# Side-chain changes in a minibinder against a nitroreductase

The target was a nitroreductase from Actinomycetes.

Target sequence: MAIHTPKTREELAGHLSPKRLTAEVFERAVSAGAAESRTYSKGAPKSAPNMTRWFRTVEFMHDELMLLKLDWKRSDPQNLPYFSQADLNLGLIASSGDEFTGVAWGTPSTKNPKGSAFAKRVDENGQGALFAQQTADGGGIDVKYLWILLYNERDGMVYLELSRPKSMAGKQIDSWLDRIIFPPFDLALGAFTFEETEADDESFGFTIARR

Starting binder sequence: VELPVDKEELLRIARRAARAAEKHRRGMSPKARRVARRLRKLIRRIERGPGDEVDPKVADTVFRYRAYIYSRLGQ

Structure prediction before any mutation:
């Protein structure tokens, strides 16, 4: 198992850009989903905040990934939102994680039990890792490298990781092949992407680029 | 990413965020309302611009405004 804990934006980008990804896609999506989950009145179904958090996260990821023009595609096999990048044999699923999300010394799992479609994708990922060592000549199984964006909000912070699952125990992930742990960020600041731009003294905290 | 972004898809995304800001205007801070106003101005600039693609830096600004607005809807 490889665990990466990039400390800088450049180091994090070094792990993500070869996968045709950016940290901002994930950070924007999860921040918006977390915030919107709080907009429901108490008349809404009790499941609505968590479902909205996930739906909005997926929606924002979809919008930005599709517009990157890096050949990401969206599908919904068995109603599971799934992003794929065929040139890199990458699959991507967003899921809430437990309190060990973003903890290098811990073993995170999915927060809620997962259905058979999810479990099948994880199982194929573990089997594909074994066959990828043995089947370079095209006689083997199509190998897809499933990665999960795990997100967890706790103690006013958002924790993210992009991690490659190995196996399930029952309906939850119990082991990992790779983990890329993002630096956590403060949800209360809400504008980290808004105020992290190198603005000169000309605007209220960000620069609109011209040609 | 430095690749141009599809104009109509970006406008659809931006207009949705602007409508969300308007729907929740009363609950938004003065800063969030200023960002929403800037997003509406940016939408008009994109609409009047030539061609069917948008500069990646302009698209990034739309995404930043959208994420900020949505992060403030529950405020």
């Amino acid at each position: 198992m490889a665990i990466h804990t990039p400390k800088t934006r450049e180091e994090l980008a070094g792990h993500l850009s070869p996968k045709r990804l950016t940290a901002e896609v994930f950070e924007r999506a999860v921040s918006a989903g977390a915030a919107e989950s709080r907009t429901y009145s108490k008349g809404a179904p009790k499941s609505a905040p968590n479902m909205t958090r996930w739906f909005r996260t997926v929606e924002f990821m979809h919008d930005e990934l599709m517009l990157l023009k890096l050949d990401w595609k969206r599908s919904d096999p068995q109603n599971l939102p799934y992003f794929s990048q065929a040139d890199l044999n990458l699959g991507l699923i967003a899921s809430s994680g437990d309190e060990f999300t973003g903890v290098a010394w811990g073993t995170p799992s999915t927060k809620n039990p997962k259905g058979s479609a999810f479990a099948k994708r994880v199982d194929e990922n573990g089997q594909g890792a074994l066959f990828a060592q043995q089947t370079a000549d095209g006689g083997g199984i199509d190998v897809k490298y499933l990665w999960i964006l795990l997100y967890n909000e706790r103690d006013g912070m958002v924790y993210l990781e992009l991690s490659r699952p190995k196996s399930m125990a029952g309906k939850q992930i119990d082991s990992w092949l790779d983990r890329i742990i993002f630096p956590p960020f403060d949800l209360a600041l809400g504008a980290f992407t808004f105020e992290e731009t190198e603005a000169d003294d000309e605007s209220f905290g960000f620069t609109i680029a011209r040609r | 990413v430095e690749l141009p972004v599809d104009k109509e898809e970006l406008l659809r995304i931006a207009r949705r965020a602007a409508r969300a800001a308007e729907k929740h205007r009363r609950g938004m801070s003065p800063k969030a309302r200023r960002v929403a106003r800037r997003l509406r101005k940016l939408i008009r600039r994109i609409e009047r611009g030539p061609g069917d693609e948008v500069d990646p830096k302009v698209a990034d600004t739309v995404f930043r405004y959208r994420a900020y607005i949505y992060s403030r809807l529950g405020q």

All structures were computed, and every effect came from comparing predicted interfaces rather than from measurement.

## Variant 1

With D60→N, Y68→F and R72→Q introduced into helix 3 of the starting binder, the first template, predicted affinity fell. Binder D60 had formed a salt bridge with target R28, Y68 had rested against target F194, and R72 had grazed target A188. The variant could not be placed reliably, so the lost charge pairing was only one possible cause.

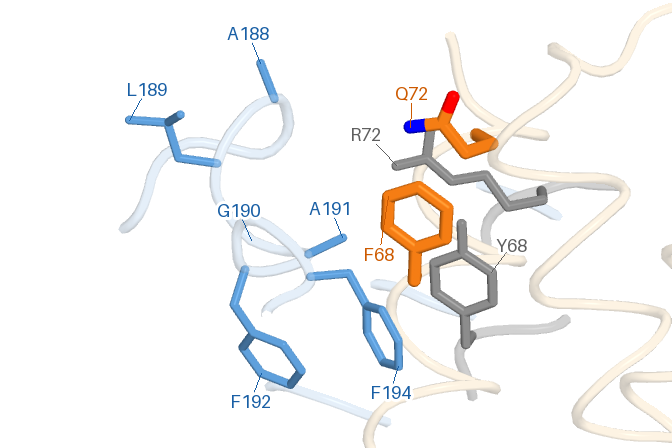
Y68→F and R72→Q near target A188, F192 and F194, with old side chains gray, new ones orange and target residues blue. Each close-up shows one of several predicted models, with close polar atoms joined by dashes; a bond that most other predictions lack is treated as absent in the text.

## Variant 2

The predicted affinity of the P4→E, K31→M, R66→K variant sank below the template's. Binder P4 had made a backbone hydrogen bond to target K69, K31 had touched target F194, and R66 had lain against target F60 while pairing with D63. Although lysine preserved the charge at 66, the combination gave no dependable binding geometry.

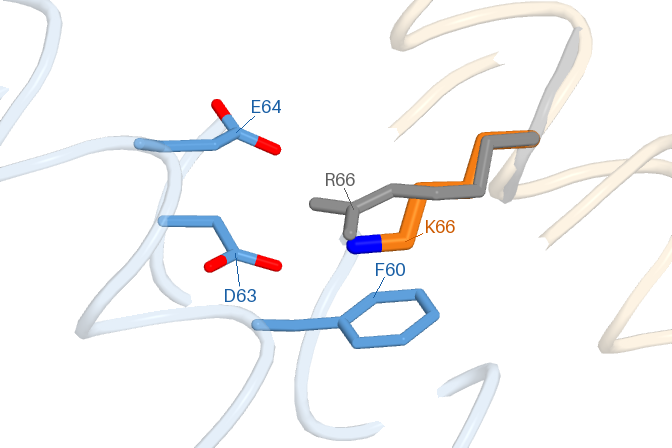
R66→K overlaid on the template's pose, beside target F60, D63 and E64.

## Variant 3

For L3→K with R38→L, computed affinity diminished. Binder L3, in the opening loop, had leaned on target K69, while R38 in helix 2 had brushed target F204. One lysine might have repelled the other, but there was no trustworthy pose to check.

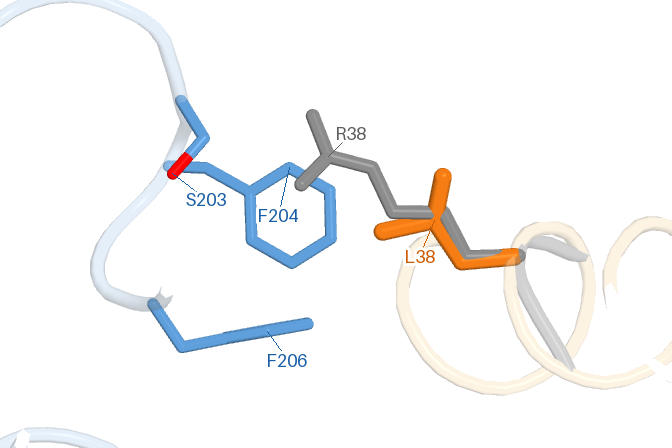
R38→L overlaid on the template's pose, near target S203, F204 and F206.

## Variant 4

When K31→Y and R66→I entered the template, predicted binding weakened. The changes replaced the binder lysine beside target F194 and the arginine paired with target D63. Isoleucine cannot form that salt bridge, a plausible cost, although the variant's placement was uncertain and neither change was isolated.

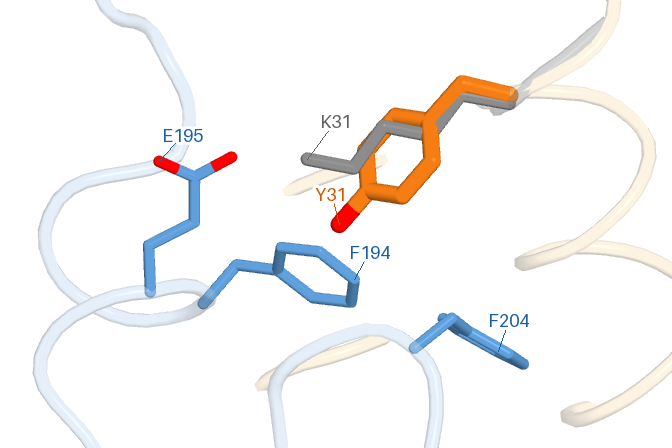
K31→Y overlaid on the template's pose, near target F194, E195 and F204.

## Variant 5

Under V1→R and D60→K, interaction with the target was predicted to be disfavoured. Binder V1 had made nonpolar contact with target L68, and D60 had complemented target R28. No reliable complex emerged, but a positive charge seemed ill suited to either neighbour.

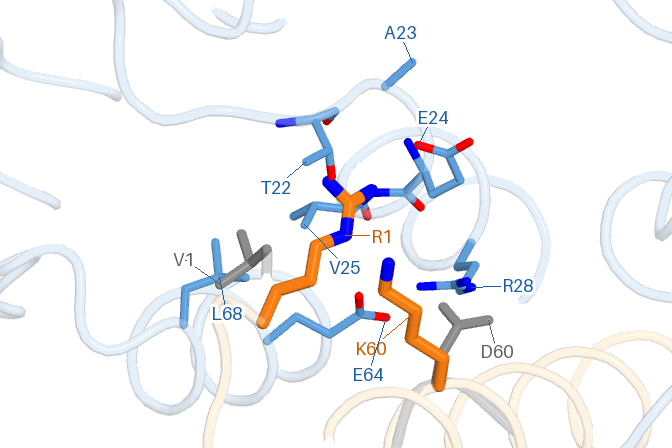
D60→K and V1→R overlaid on the template's pose, with target R28, E64 and L68.

## Variant 6

R64→N appeared highly beneficial to predicted binding. In helix 3, binder R64 had only skimmed target R28, whereas asparagine hydrogen-bonded to it, and the binder shifted position. This single change probably exchanged repulsion between two arginines for a compatible polar contact. The variant became the template.

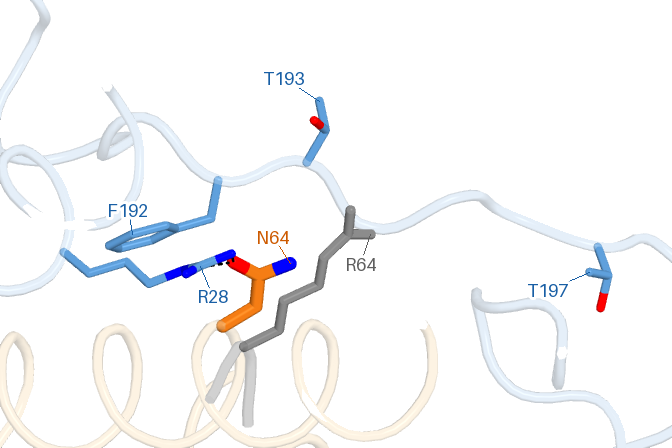
R64→N with target R28, F192, T193 and T197.

## Variant 7

With D60→N and T61→I introduced, modelled affinity fell. The salt bridge from binder position 60 to target R28 became a hydrogen bond. Position 61, previously without a steady partner, just reached target D200, and binder Y65 lost contact with target F206. Weaker attraction to R28 would fit all three variants that had removed D60, though each carried other changes.

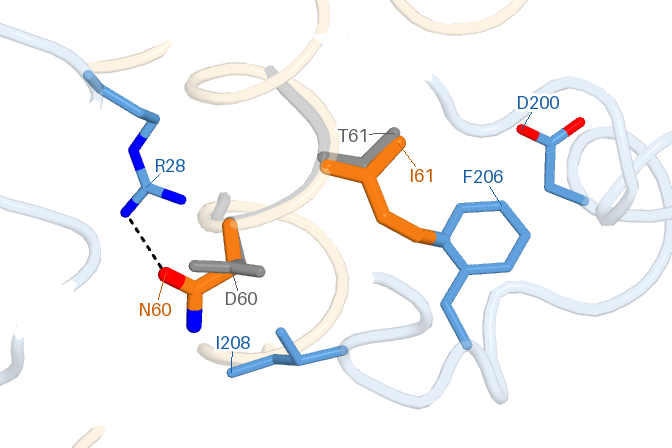
T61→I and D60→N with target R28, D200, F206 and I208.

## Variant 8

The predicted affinity of the V5→Y, L42→E, S71→Y variant sank far below the template's. Binder Y5 kept valine's contact with target L67 and added L68. Where S71 had touched the target only lightly, Y71 pressed against target A35, L187 and F192 and hydrogen-bonded to the L187 backbone. Position 42 had no steady partner in either form.

The binder moved: its E9 gained target L67, while its P4, Y65 and Y70 lost target K69, F206 and A32, respectively. These mixed contacts did not explain so large a decline.

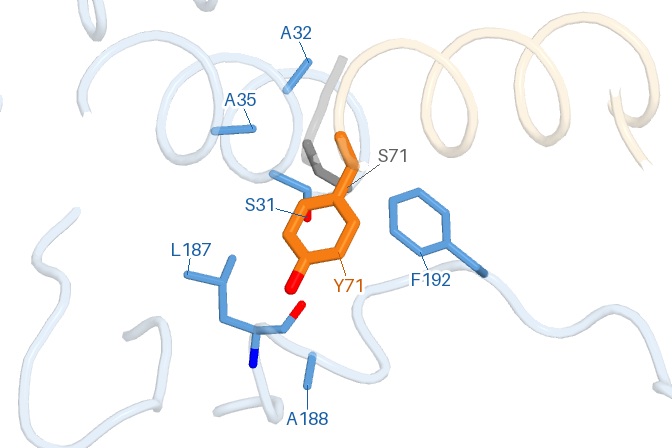
S71→Y among target A35, L187 and F192.

## Variant 9

For I13→L with R16→K, computed affinity improved. Both helix 1 positions kept their roles, 13 lying against target D63 and 16 forming a salt bridge with target E59. The binder shifted, with the same gains and losses elsewhere as in variant 8, so those alone explained neither outcome. A subtler improvement in fit was possible. Both changes joined the template.

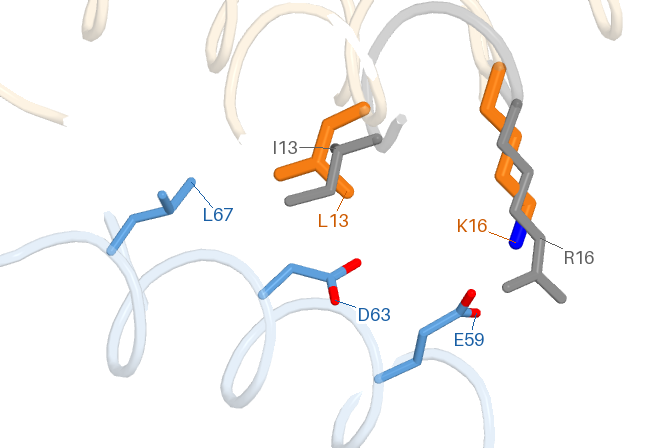
I13→L and R16→K with target E59, D63 and L67.

## Variant 10

When P50→A was introduced, predicted binding was essentially unchanged. Neither residue at this binder loop position steadily touched the target, although the pose moved. The template kept proline.

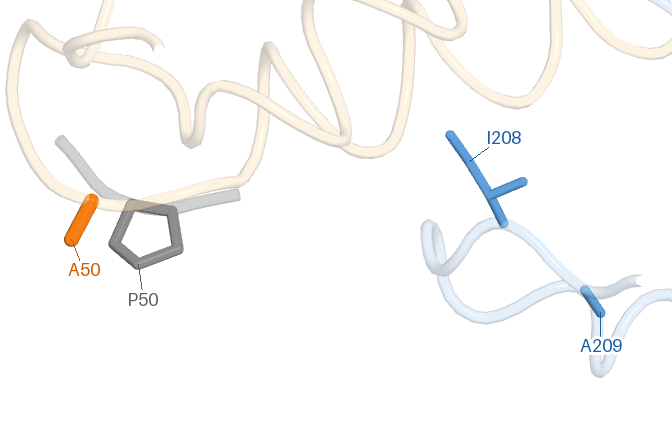
P50→A with target I208 and A209.

## Variant 11

Under P4→K, K31→Y and R66→W, the modelled interaction was strongly disfavoured. Binder P4 and K31 had only grazed target K69 and E196, whereas R66 had still engaged target F60 and D63. Replacing its charge with a bulky ring was the likeliest cause, but three simultaneous changes and an unresolved pose left that unproven.

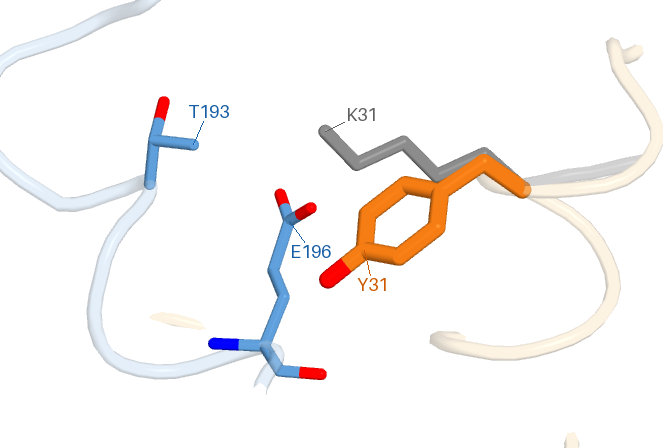
K31→Y overlaid on the template's pose, near target T193 and E196.

## Variant 12

T61→N with R72→F appeared detrimental to predicted binding. Binder R72 had hydrogen-bonded to the backbone of target A188; phenylalanine, which has no side-chain donor, settled against target L189 instead. Position 61 gained a faint contact with target F204. In the shifted complex, binder R34 paired with target E196 and Q75 met target L189, but these additions may not have repaid the lost hydrogen bond.

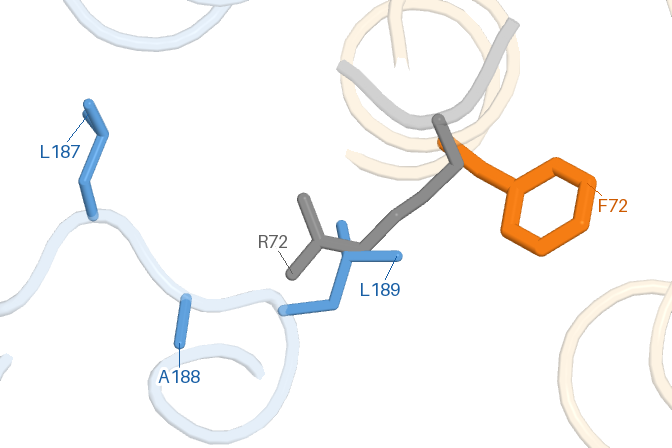
R72→F beside target L187, A188 and L189.

## Variant 13

With E53→P introduced, predicted affinity fell sharply. Binder E53 had formed a salt bridge with target K69; proline made no steady contact, and the binder moved. Because proline also restricts the backbone, the cost could have come from reshaping this loop as well as from losing the charge.

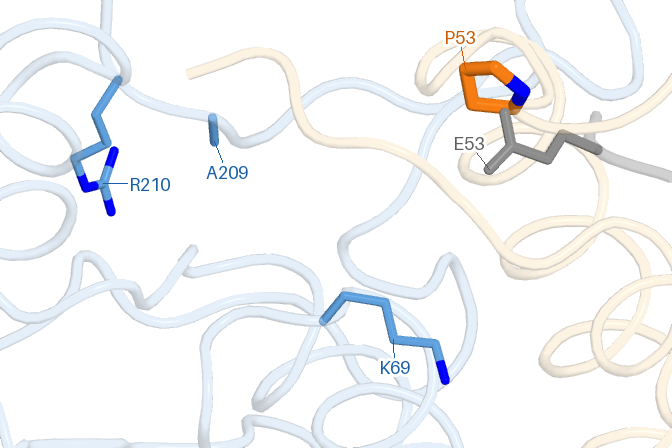
E53→P with target K69, A209 and R210.

## Variant 14

The predicted affinity of the E2→S, F63→L, N64→D variant rose above the template's. Binder N64 had hydrogen-bonded to target R28 and touched F192; aspartate formed salt bridges with both target R28 and R210 and rested against I208. Binder L63 kept phenylalanine's contacts with target R28, E64 and L67, while position 2 lost a marginal contact with target T22.

As the pose adjusted, binder V1 met target L68 and D60 added a backbone hydrogen bond to target R28. Pairing one carboxylate with two arginines was the most plausible benefit, though it was not tested alone. All three changes were carried forward.

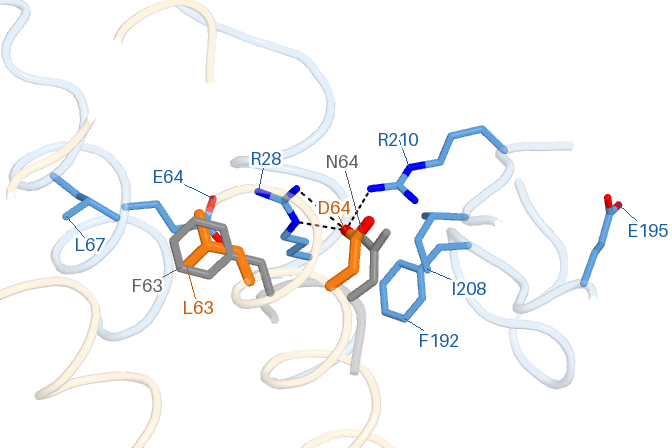
N64→D and F63→L with target R28, E64, L67, I208 and R210.

## Variant 15

For L13→S, E53→N and R66→G, computed affinity diminished greatly. Binder L13 and R66 had both contacted target D63, with R66 also covering target F60, whereas E53 no longer had a steady partner. The variant found no convincing pose. Serine and glycine probably stripped away packing and may have destabilised their helices.

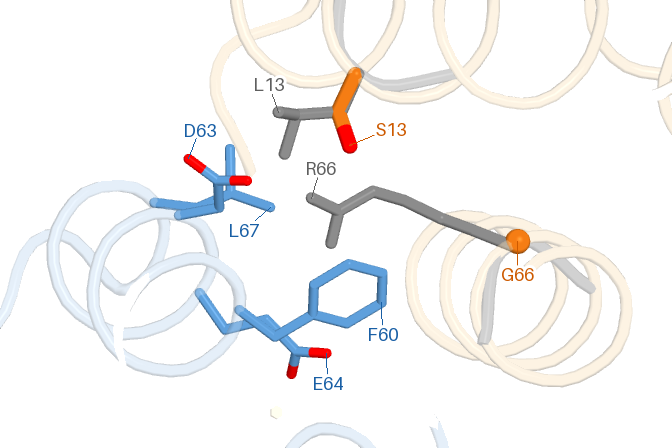
R66→G and L13→S overlaid on the template's pose, near target F60, D63 and L67.

## Variant 16

When R38→M was introduced, predicted binding stayed about level. Binder R38 had lain against target G205 and F206; methionine made no lasting contact, while binder D64 gained one with target F192. The arginine's contacts seemed dispensable or compensated, and the template was retained.

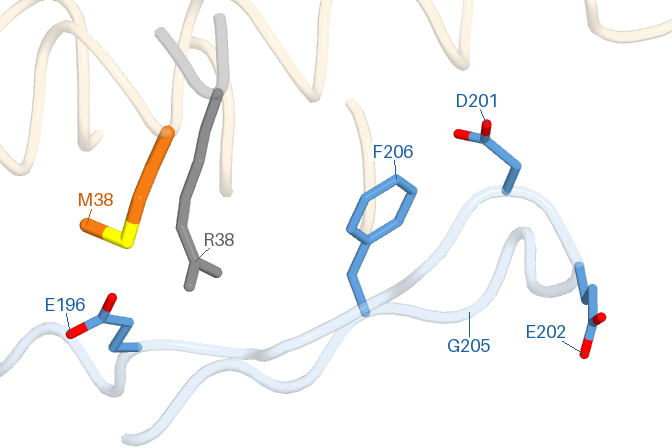
R38→M near target E196, G205 and F206.

## What the target wants from a binder

The best design was variant 14, predicted to bind far better than the start. It carried E2→S, I13→L, R16→K, F63→L and R64→D, the last by way of asparagine.

Final binder sequence: VSLPVDKEELLRLARKAARAAEKHRRGMSPKARRVARRLRKLIRRIERGPGDEVDPKVADTVLDYRAYIYSRLGQ

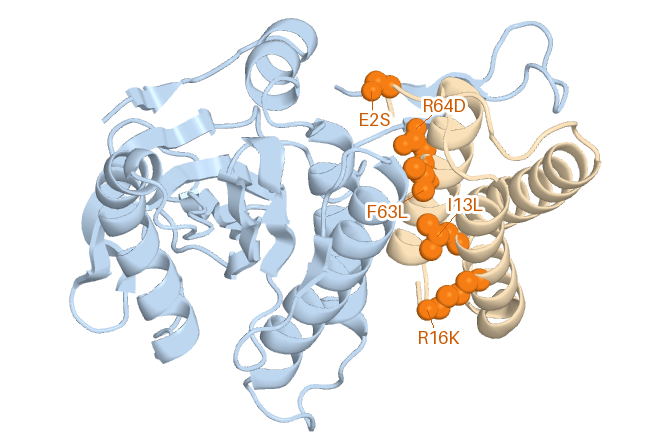
The final complex, with the target pale blue, the binder pale orange and side chains that differ from the start as orange spheres.

The predictions favoured a helix 3 matched to the target's charges: aspartates at binder 60 and 64 facing target R28, with 64 also reaching R210, and arginine at binder 66 against target F60 and D63. Position 64 had the clearest evidence, since replacing its arginine with asparagine alone gave a large gain. Support for D60, D64, R66 and the hydrogen-bond donor R72 came only from combined changes.

Around these, the preferred design placed binder V5, L10 and L63 against target L67, binder V35, Y65 and Y68 against target F194, and binder Y70 against target R56 and F60. Helix 1 supplied leucine at 13 for target D63 and lysine at 16 for target E59. Alanine at binder 50 and methionine at 38 were tolerated without benefit.

The predictions argued against positive charge facing target R28, proline at binder 53, and combinations that removed binder D60 or R66. Nor did they reward extra contact for its own sake: variants that added aromatic packing at binder 71 or 72 still fared worse.